The target is a lipoprotein, or possibly one domain of it. The binder, an antibody Fv, sits on a site formed by target helices and their neighbouring loops. All structures and binding effects described here are predictions, not experimental findings.

Target sequence: MKKWIVMGCIVLLAACAASESQLVQEGNWYQIGYQDAVTGHTQRSYKSLMELGSAKLGDYEQGYQKGLEQYCNPDVAYQIGLSGQYYEGICEGTEQAQRFRMEWQRGWNEYNQ

Starting design: VH: QVQLVQSGAEVKKPGSSVKVSCKASGYTFTNYSISWVRQAPGQGLEWIGGIYPGSGNTNYNAKFQGRVTITVDKSTTTAYMELSSLRSEDTAVYFCARGLLADEAVIFQVWGQGTTVTVSS VL: DIQMTQSPSSLSASVGDRVTITCKASQSISNYLAWYQQKPGKAPKFLIYATSILESGVPDRFSGSGSGTDFTLTISSLQPEDFATYFCQQYYKDPLTFGQGTKLEIK

Predicted complex (target, then binder):
């Protein structure tokens, strides 16, 4: 039943965030990078970004770094793991990396029971 | 602010070696490649090779294979380029440069100030 | 190795002129082409990637075009700070290679 608390923003995320194709059309590469990080995904490759459009790669990087500050919060890592979201390791290299990984693993172990 | 600061100028004799340092700051060192590019006096730019500090993987221009070694020290966020068996043709300014993205992007967004290496007898 | 040939080797122009610099690859490099600006005694400055995409902070008087083997850098209205040497670079295939440069001088 705790899955609804972590998943409760799925519908709201769709309502609150522009689609990727809309962001590409707007040239908002900062927001694309931010969205990748706050959803726990690794940075996209050069090729992947260029397939979307004429990517402003500096803007993408800046957005991604900002999203990492938001995502790499150990206080929510347990809930991320408990929701069944795999940890792609994007917090490695941050000050919080070890604490985040430990808390995520605790939630993940419970999810897989 | 992203910054690459290189070691000072070197004067070397033919047959010796030189090791140039490149201190990185203002970003996560292990997330971006570092390349070395040189420029002989009045000449164009020549790519020597690069390293991914996270994996330690190196890639060298075949022209320099066997004479160049690129390394990193993660604890000091410093890259090094060592060129051996120096000849007068190796007289150049040596630059370090950071790649643009975390992948194998080989577009040089940020450059060090350059290190002049003079090889003369 | 992919050879990058720039023309002209040097060019004299006045402030306000439109300037065109070309870069030719010895084989197709798709759009994997970058441009750099370099002033004497300084490191190169990154301008353009993917043939035509300007790096953040680069004035829009700079533009790039081309594909395959033939590429062009254009400065639409030359400013005093644009007098420099310009290099193209391919990043399609190792080893990474640069053009020999085009020196843009004050007339």
């Amino acid at each position: 039943m705790k899955k609804w608390i972590v998943m409760g923003c799925i519908v709201l995320l769709a309502a609150c965030a522009a689609s990727e194709s809309q962001l590409v059309q707007e040239g908002n590469w900062y927001q694309i990078g931010y969205q990748d990080a706050v959803t726990g995904h690794t940075q996209r490759s050069y090729k992947s970004l260029m397939e979307l459009g004429s990517a402003k790669l500096g803007d993408y990087e800046q957005g991604y770094q900002k999203g990492l500050e938001q995502y790499c919060n150990p206080d929510v890592a347990y809930q991320i793991g408990l929701s069944g979201q795999y940890y792609e390791g994007i917090c490695e290299g941050t000050e919080q990396a070890q604490r985040f990984r430990m808390e995520w693993q605790r939630g993940w172990n419970e999810y897989n029971q | 602010q992203v910054q690459l600061v290189q070691s000072g100028a070197e004067v070397k004799k033919p047959g010796s070696s030189v090791k140039v340092s490149c201190k990185a700051s203002g970003y996560t060192f292990t997330n971006y490649s570092i390349s070395w590019v040189r420029q002989a006096p009045g000449q164009g730019l020549e790519w020597i090779g690069g390293i991914y500090p996270g994996s330690g993987n190196t890639n060298y221009n075949a022209k320099f294979q066997g004479r160049v070694t690129i390394t990193v020290d993660k604890s000091t966020t410093t890259a090094y380029m060592e060129l051996s068996s120096l000849r007068s043709e190796d007289t150049a300014v040596y630059f370090c440069a950071r790649g643009l993205l975390a992948d194998e992007a080989v577009i040089f967004q940020v450059w060090g100030q350059g290190t002049t290496v003079t090889v003369s007898s | 190795d992919i050879q990058m040939t720039q023309s002209p080797s040097s060019l004299s122009a006045s402030v306000g002129d439109r300037v065109t610099i070309t870069c030719k690859a010895s084989q197709s490099i798709s759009n994997y082409l970058a441009w750099y600006q370099q002033k004497p005694g300084k490191a190169p400055k990154f301008l353009i990637y993917a043939t035509s995409i300007l790096e953040s902070g680069v004035p829009d008087r700079f533009s790039g075009s081309g594909s395959g083997t033939d590429f062009t850098l254009t400065i639409s209205s030359l400013q005093p700070e644009d007098f420099a040497t310009y290099f193209c670079q391919q990043y399609y295939k190792d080893p990474l290679t640069f053009g020999q440069g085009t020196k843009l001088e004050i007339k």

Residues are numbered sequentially along each chain, not by an antibody scheme. At the start, heavy CDR-H3 and several light-chain tyrosines gather around target Y46, M50 and L57, while heavy R98 forms a salt bridge with target E61. Each design is built on, and compared with, the best so far, called the baseline.

The first design is light Y32M/Y49R. Light Y32, in CDR-L1, rests against target Y46. Light Y49, in the framework, lies against target M50 and L57 and hydrogen-bonds to the backbone of A55 and L57. With these edits, the binder is predicted to hold the target more loosely. Neither new side chain can be placed reliably. Losing aromatic contacts is a plausible cause, though the pair cannot show what each edit costs.

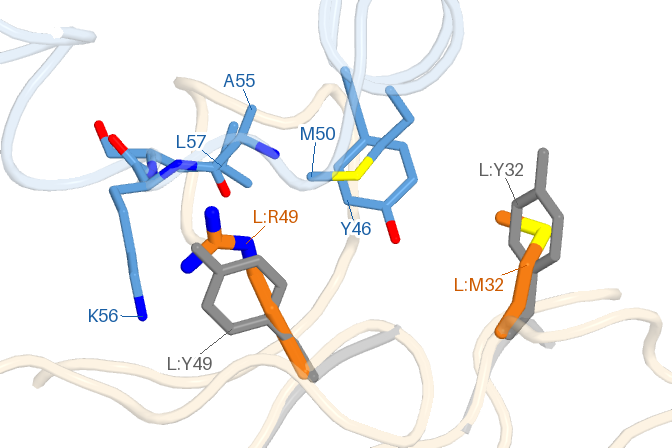
Light Y32M/Y49R overlaid on the baseline pose, with old side chains gray, new ones orange, and target Y46, M50, A55, K56 and L57 blue. Throughout, dashed lines are the polar contacts of just the one model drawn; some don't hold up in repeat predictions, and the text doesn't count them.

Light Y49R alone replaces the tyrosine beside target M50 and L57 while keeping light Y32. As long as this edit is included, the binder is expected to underperform the baseline. The arginine's contacts are uncertain, but a flexible, charged side chain is probably a poor substitute for a ring on this hydrophobic patch.

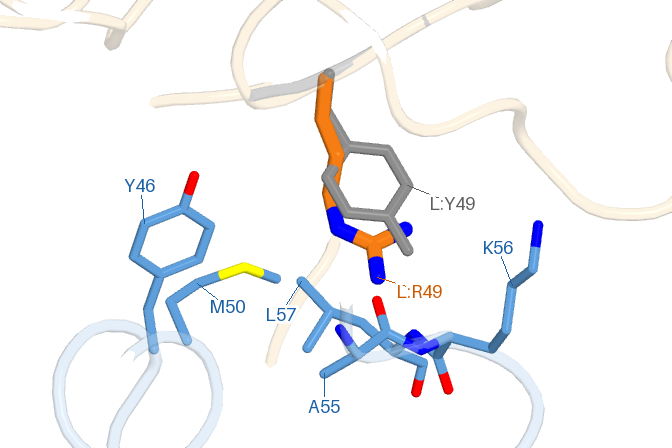
Light Y49R overlaid on the baseline pose, near target Y46, M50, A55, K56 and L57.

Heavy I107P/light Y91F changes two neighbours of target Y46. Heavy I107 touches it from CDR-H3, and light Y91 both touches and hydrogen-bonds to it from CDR-L3. Predicted binding, given these edits, drops, and no dependable pose emerges. Phenylalanine lacks the hydrogen-bonding hydroxyl and proline restricts the loop backbone, so either could be responsible.

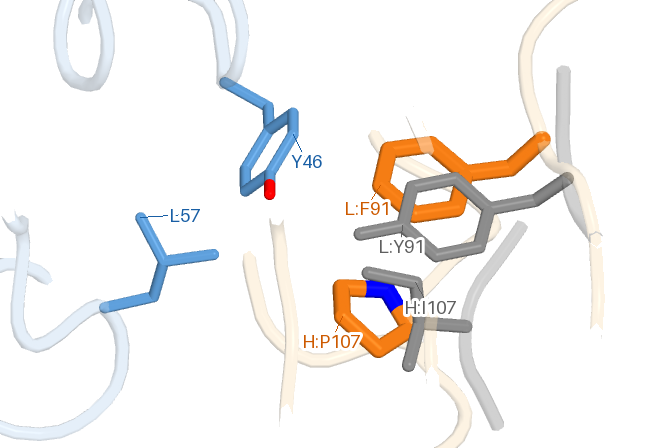
Heavy I107P/light Y91F with target Y46 and L57.

Light A50I enlarges a CDR-L2 alanine that only grazes target Y46 and M50. With this edit, modelled binding suffers. Where the isoleucine settles is unclear, but there may be too little room for a branched side chain.

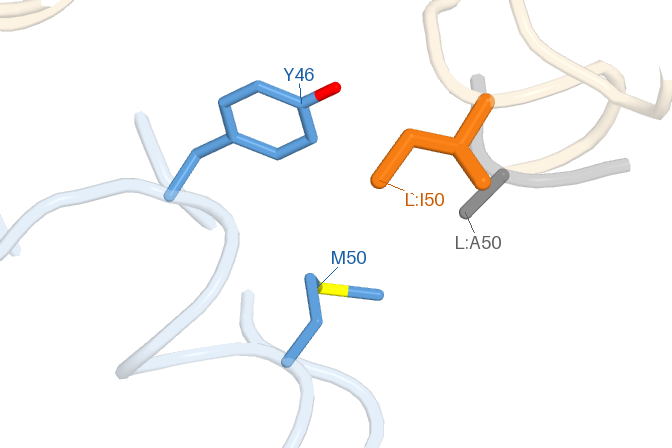
Light A50I with target Y46 and M50.

Heavy Y32K/I107Y replaces a CDR-H1 tyrosine that leans on and hydrogen-bonds to target E61, along with the isoleucine beside target Y46. This design is computed to bind more loosely. Lysine could in principle pair with the glutamate, but the structure is too uncertain to show that. The lost ring at heavy 32, the added bulk at heavy 107, or both may be at fault.

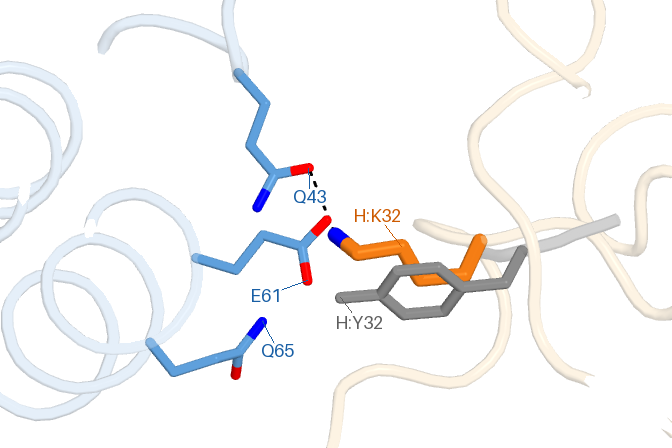
Heavy Y32K with target Q43, E61 and Q65.

Heavy L100R alters a CDR-H3 leucine that sits against target L57. With arginine there, the binder is expected to fall short of the baseline. No new contacts can be assigned with confidence, though trading a leucine-to-leucine contact for a partly buried charge would likely be costly.

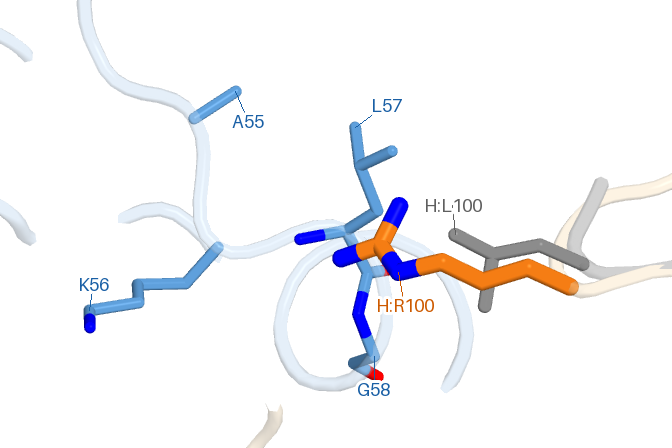
Heavy L100R overlaid on the baseline pose, near target A55, K56, L57 and G58.

Heavy Y32D puts aspartate in place of the tyrosine that contacts target E61. Given this edit, computed binding falls, and the pose is unresolved. Repulsion from the glutamate may contribute. However, the lysine-containing design also loses ground, so the missing tyrosine is an explanation that would fit both.

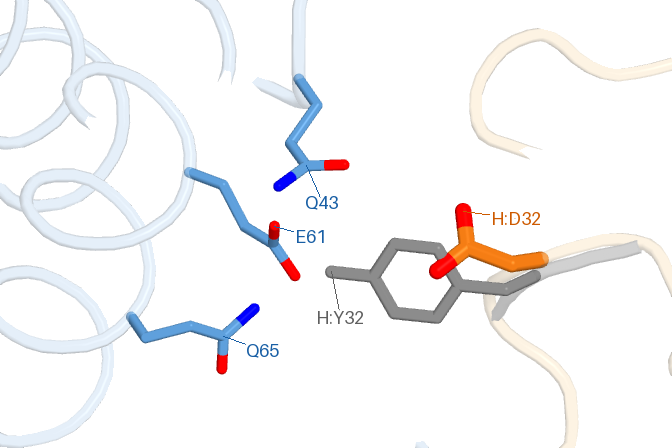
Heavy Y32D with target Q43, E61 and Q65.

Light Y91H exchanges the tyrosine hydrogen-bonded to target Y46 for a smaller polar ring. Here predicted binding suffers. The histidine has no well-defined placement, and it may be too short to supply both the packing and the hydrogen bond.

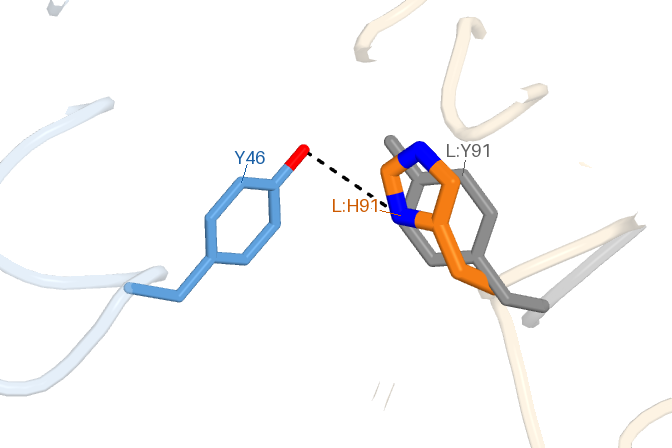
Light Y91H with target Y46.

Heavy V106I/light T51A alters positions in CDR-H3 and CDR-L2, neither in consistent contact with the target. This binder is predicted to hold the target more tightly, and it becomes the baseline, carrying both edits forward. The new residues make no lasting contact either, so contacts do not explain the gain, and neither edit can be credited alone.

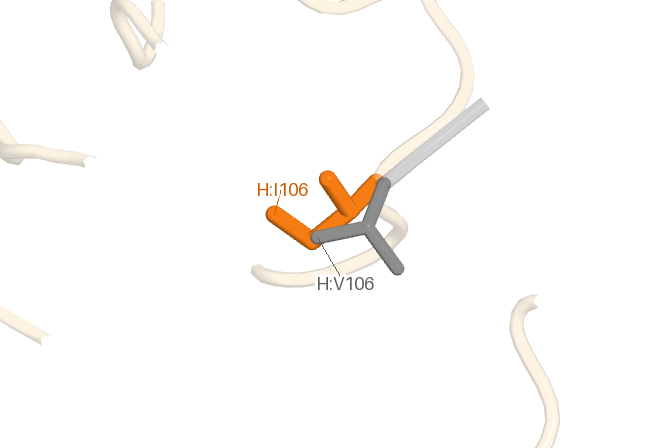
Heavy V106I, with no target residue near enough to be drawn.

Light A50V puts valine in place of the alanine at the edge of target Y46 and M50. As long as it is included, the binder is expected to trail the baseline by a wide margin. The complex cannot be modelled confidently, but as with isoleucine, crowding is a reasonable inference.

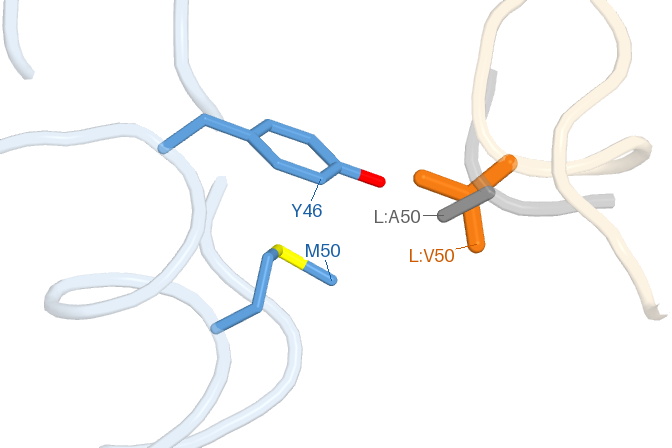
Light A50V with target Y46 and M50.

Heavy T28H changes a CDR-H1 threonine that rests on target G93. Modelled binding, given this edit, stays about level, and the baseline keeps threonine. The histidine lies against target T94 instead, apparently exchanging one loop contact for another of similar worth.

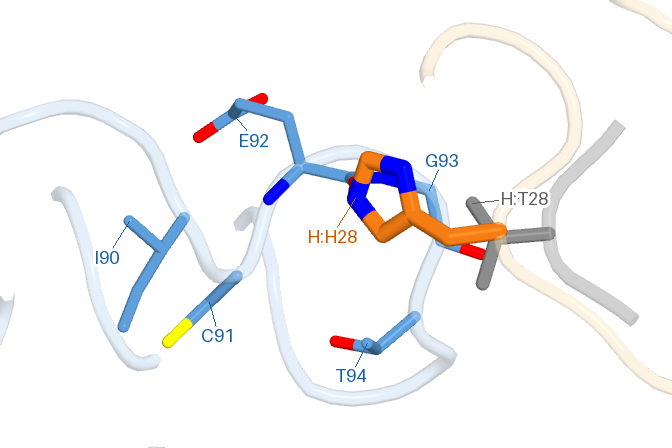
Heavy T28H with target I90, C91, E92, G93 and T94.

Heavy L100H/light Y91I replaces the leucine against target L57 and the tyrosine bonded to target Y46. With this pair, predicted binding suffers severely. There is no trustworthy pose to inspect. Disturbing two hydrophobic contacts and a hydrogen bond together may explain the size of the loss, but each edit's share is unknown.

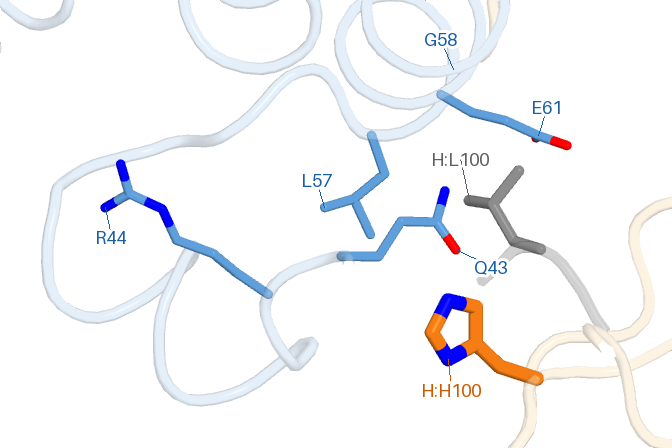
Heavy L100H overlaid on the baseline pose, near target Q43, R44, L57, G58 and E61.

Heavy Q109A shortens a CDR-H3 glutamine that just brushes target E61. This design is computed to bind more tightly and becomes the baseline. The alanine has no persistent target contact, but heavy A102 now meets target Q43, and the backbone of light L54 hydrogen-bonds to target K56. The smaller residue may help indirectly, by letting the surfaces settle together.

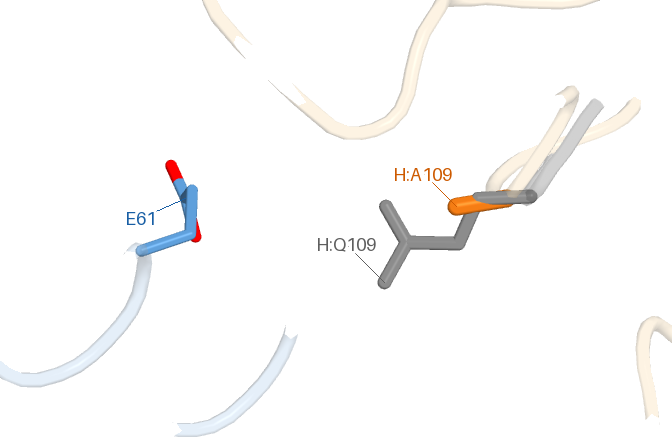
Heavy Q109A with target E61.

Light A50L swaps leucine for the alanine, which now skims only target Y46. With this edit included, the binder is expected to fall far below the baseline. The leucine's position is uncertain. Still, three larger hydrophobic residues of differing shape all fare worse here, which suggests a limit on size.

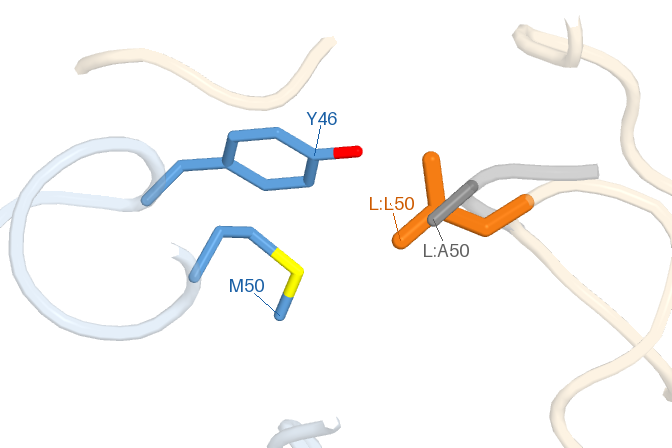
Light A50L with target Y46 and M50.

Heavy L101N puts a polar amide in place of a CDR-H3 leucine that contacts target Y46, L49 and L57. Given this edit, predicted binding rises, and the design becomes the baseline. The asparagine only lightly meets target R44, S45 and Y46. Meanwhile heavy L100 and light Y49 gain contact with target Y46, and heavy I107 with target L57. Hydrogen bonds are lost from heavy Y32 to target E61 and Q65, and from the heavy A102 backbone to target Q43. Removing the leucine perhaps lets its neighbours close around the hydrophobic patch, outweighing those losses.

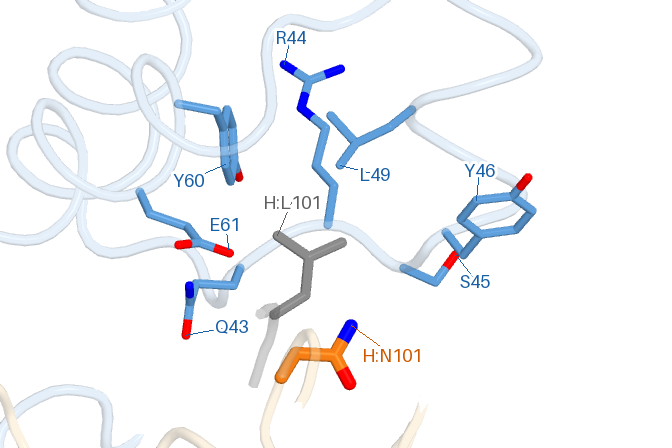
Heavy L101N with target Q43, R44, S45, Y46, L49, Y60 and E61.

The best design overall combines heavy L101N/V106I/Q109A with light T51A. It ranks far above the start in predicted binding, with moderate confidence in its modelled interface.

Final design: VH: QVQLVQSGAEVKKPGSSVKVSCKASGYTFTNYSISWVRQAPGQGLEWIGGIYPGSGNTNYNAKFQGRVTITVDKSTTTAYMELSSLRSEDTAVYFCARGLNADEAIIFAVWGQGTTVTVSS VL: DIQMTQSPSSLSASVGDRVTITCKASQSISNYLAWYQQKPGKAPKFLIYAASILESGVPDRFSGSGSGTDFTLTISSLQPEDFATYFCQQYYKDPLTFGQGTKLEIK

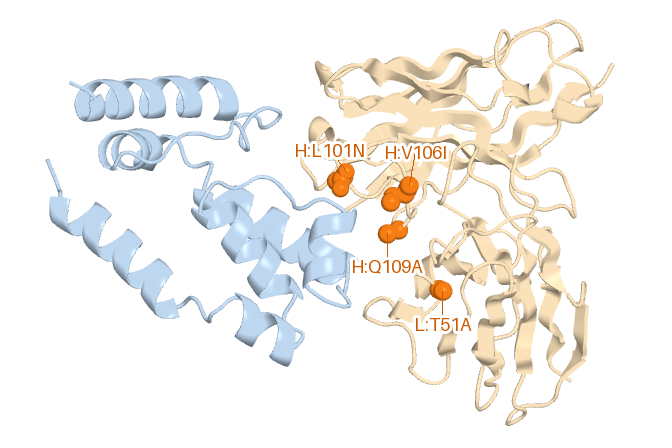
The final complex, with the target pale blue, the binder pale orange, and side chains that differ from the start as orange spheres.

The predictions favour a binder that surrounds target Y46, M50 and L57 with aromatic and aliphatic side chains. Tyrosines at light 32, 49 and 91 all meet target Y46, with light Y91 hydrogen-bonding to it and light Y49 to the target A55 backbone. Heavy L100, I106 and I107 and light I53 complete the hydrophobic cover. Of these, light Y49, light Y91 and heavy L100 have support from single edits.

Polar contacts border this patch. Heavy R98 pairs with target E61, while heavy Y32 lies against that glutamate and hydrogen-bonds to target Q43. Heavy E104 bonds to the backbone of target Y46, and light L54, E55 and S56 bond along target K56 to D59. Among these binder residues, only heavy Y32 is tested by an edit.

Elsewhere, the predictions favour restraint: alanine at light 50 and heavy 109, and asparagine over leucine at heavy 101. They argue against added bulk at light 50, arginine at light 49 or heavy 100, and giving up the tyrosines at heavy 32 and light 91.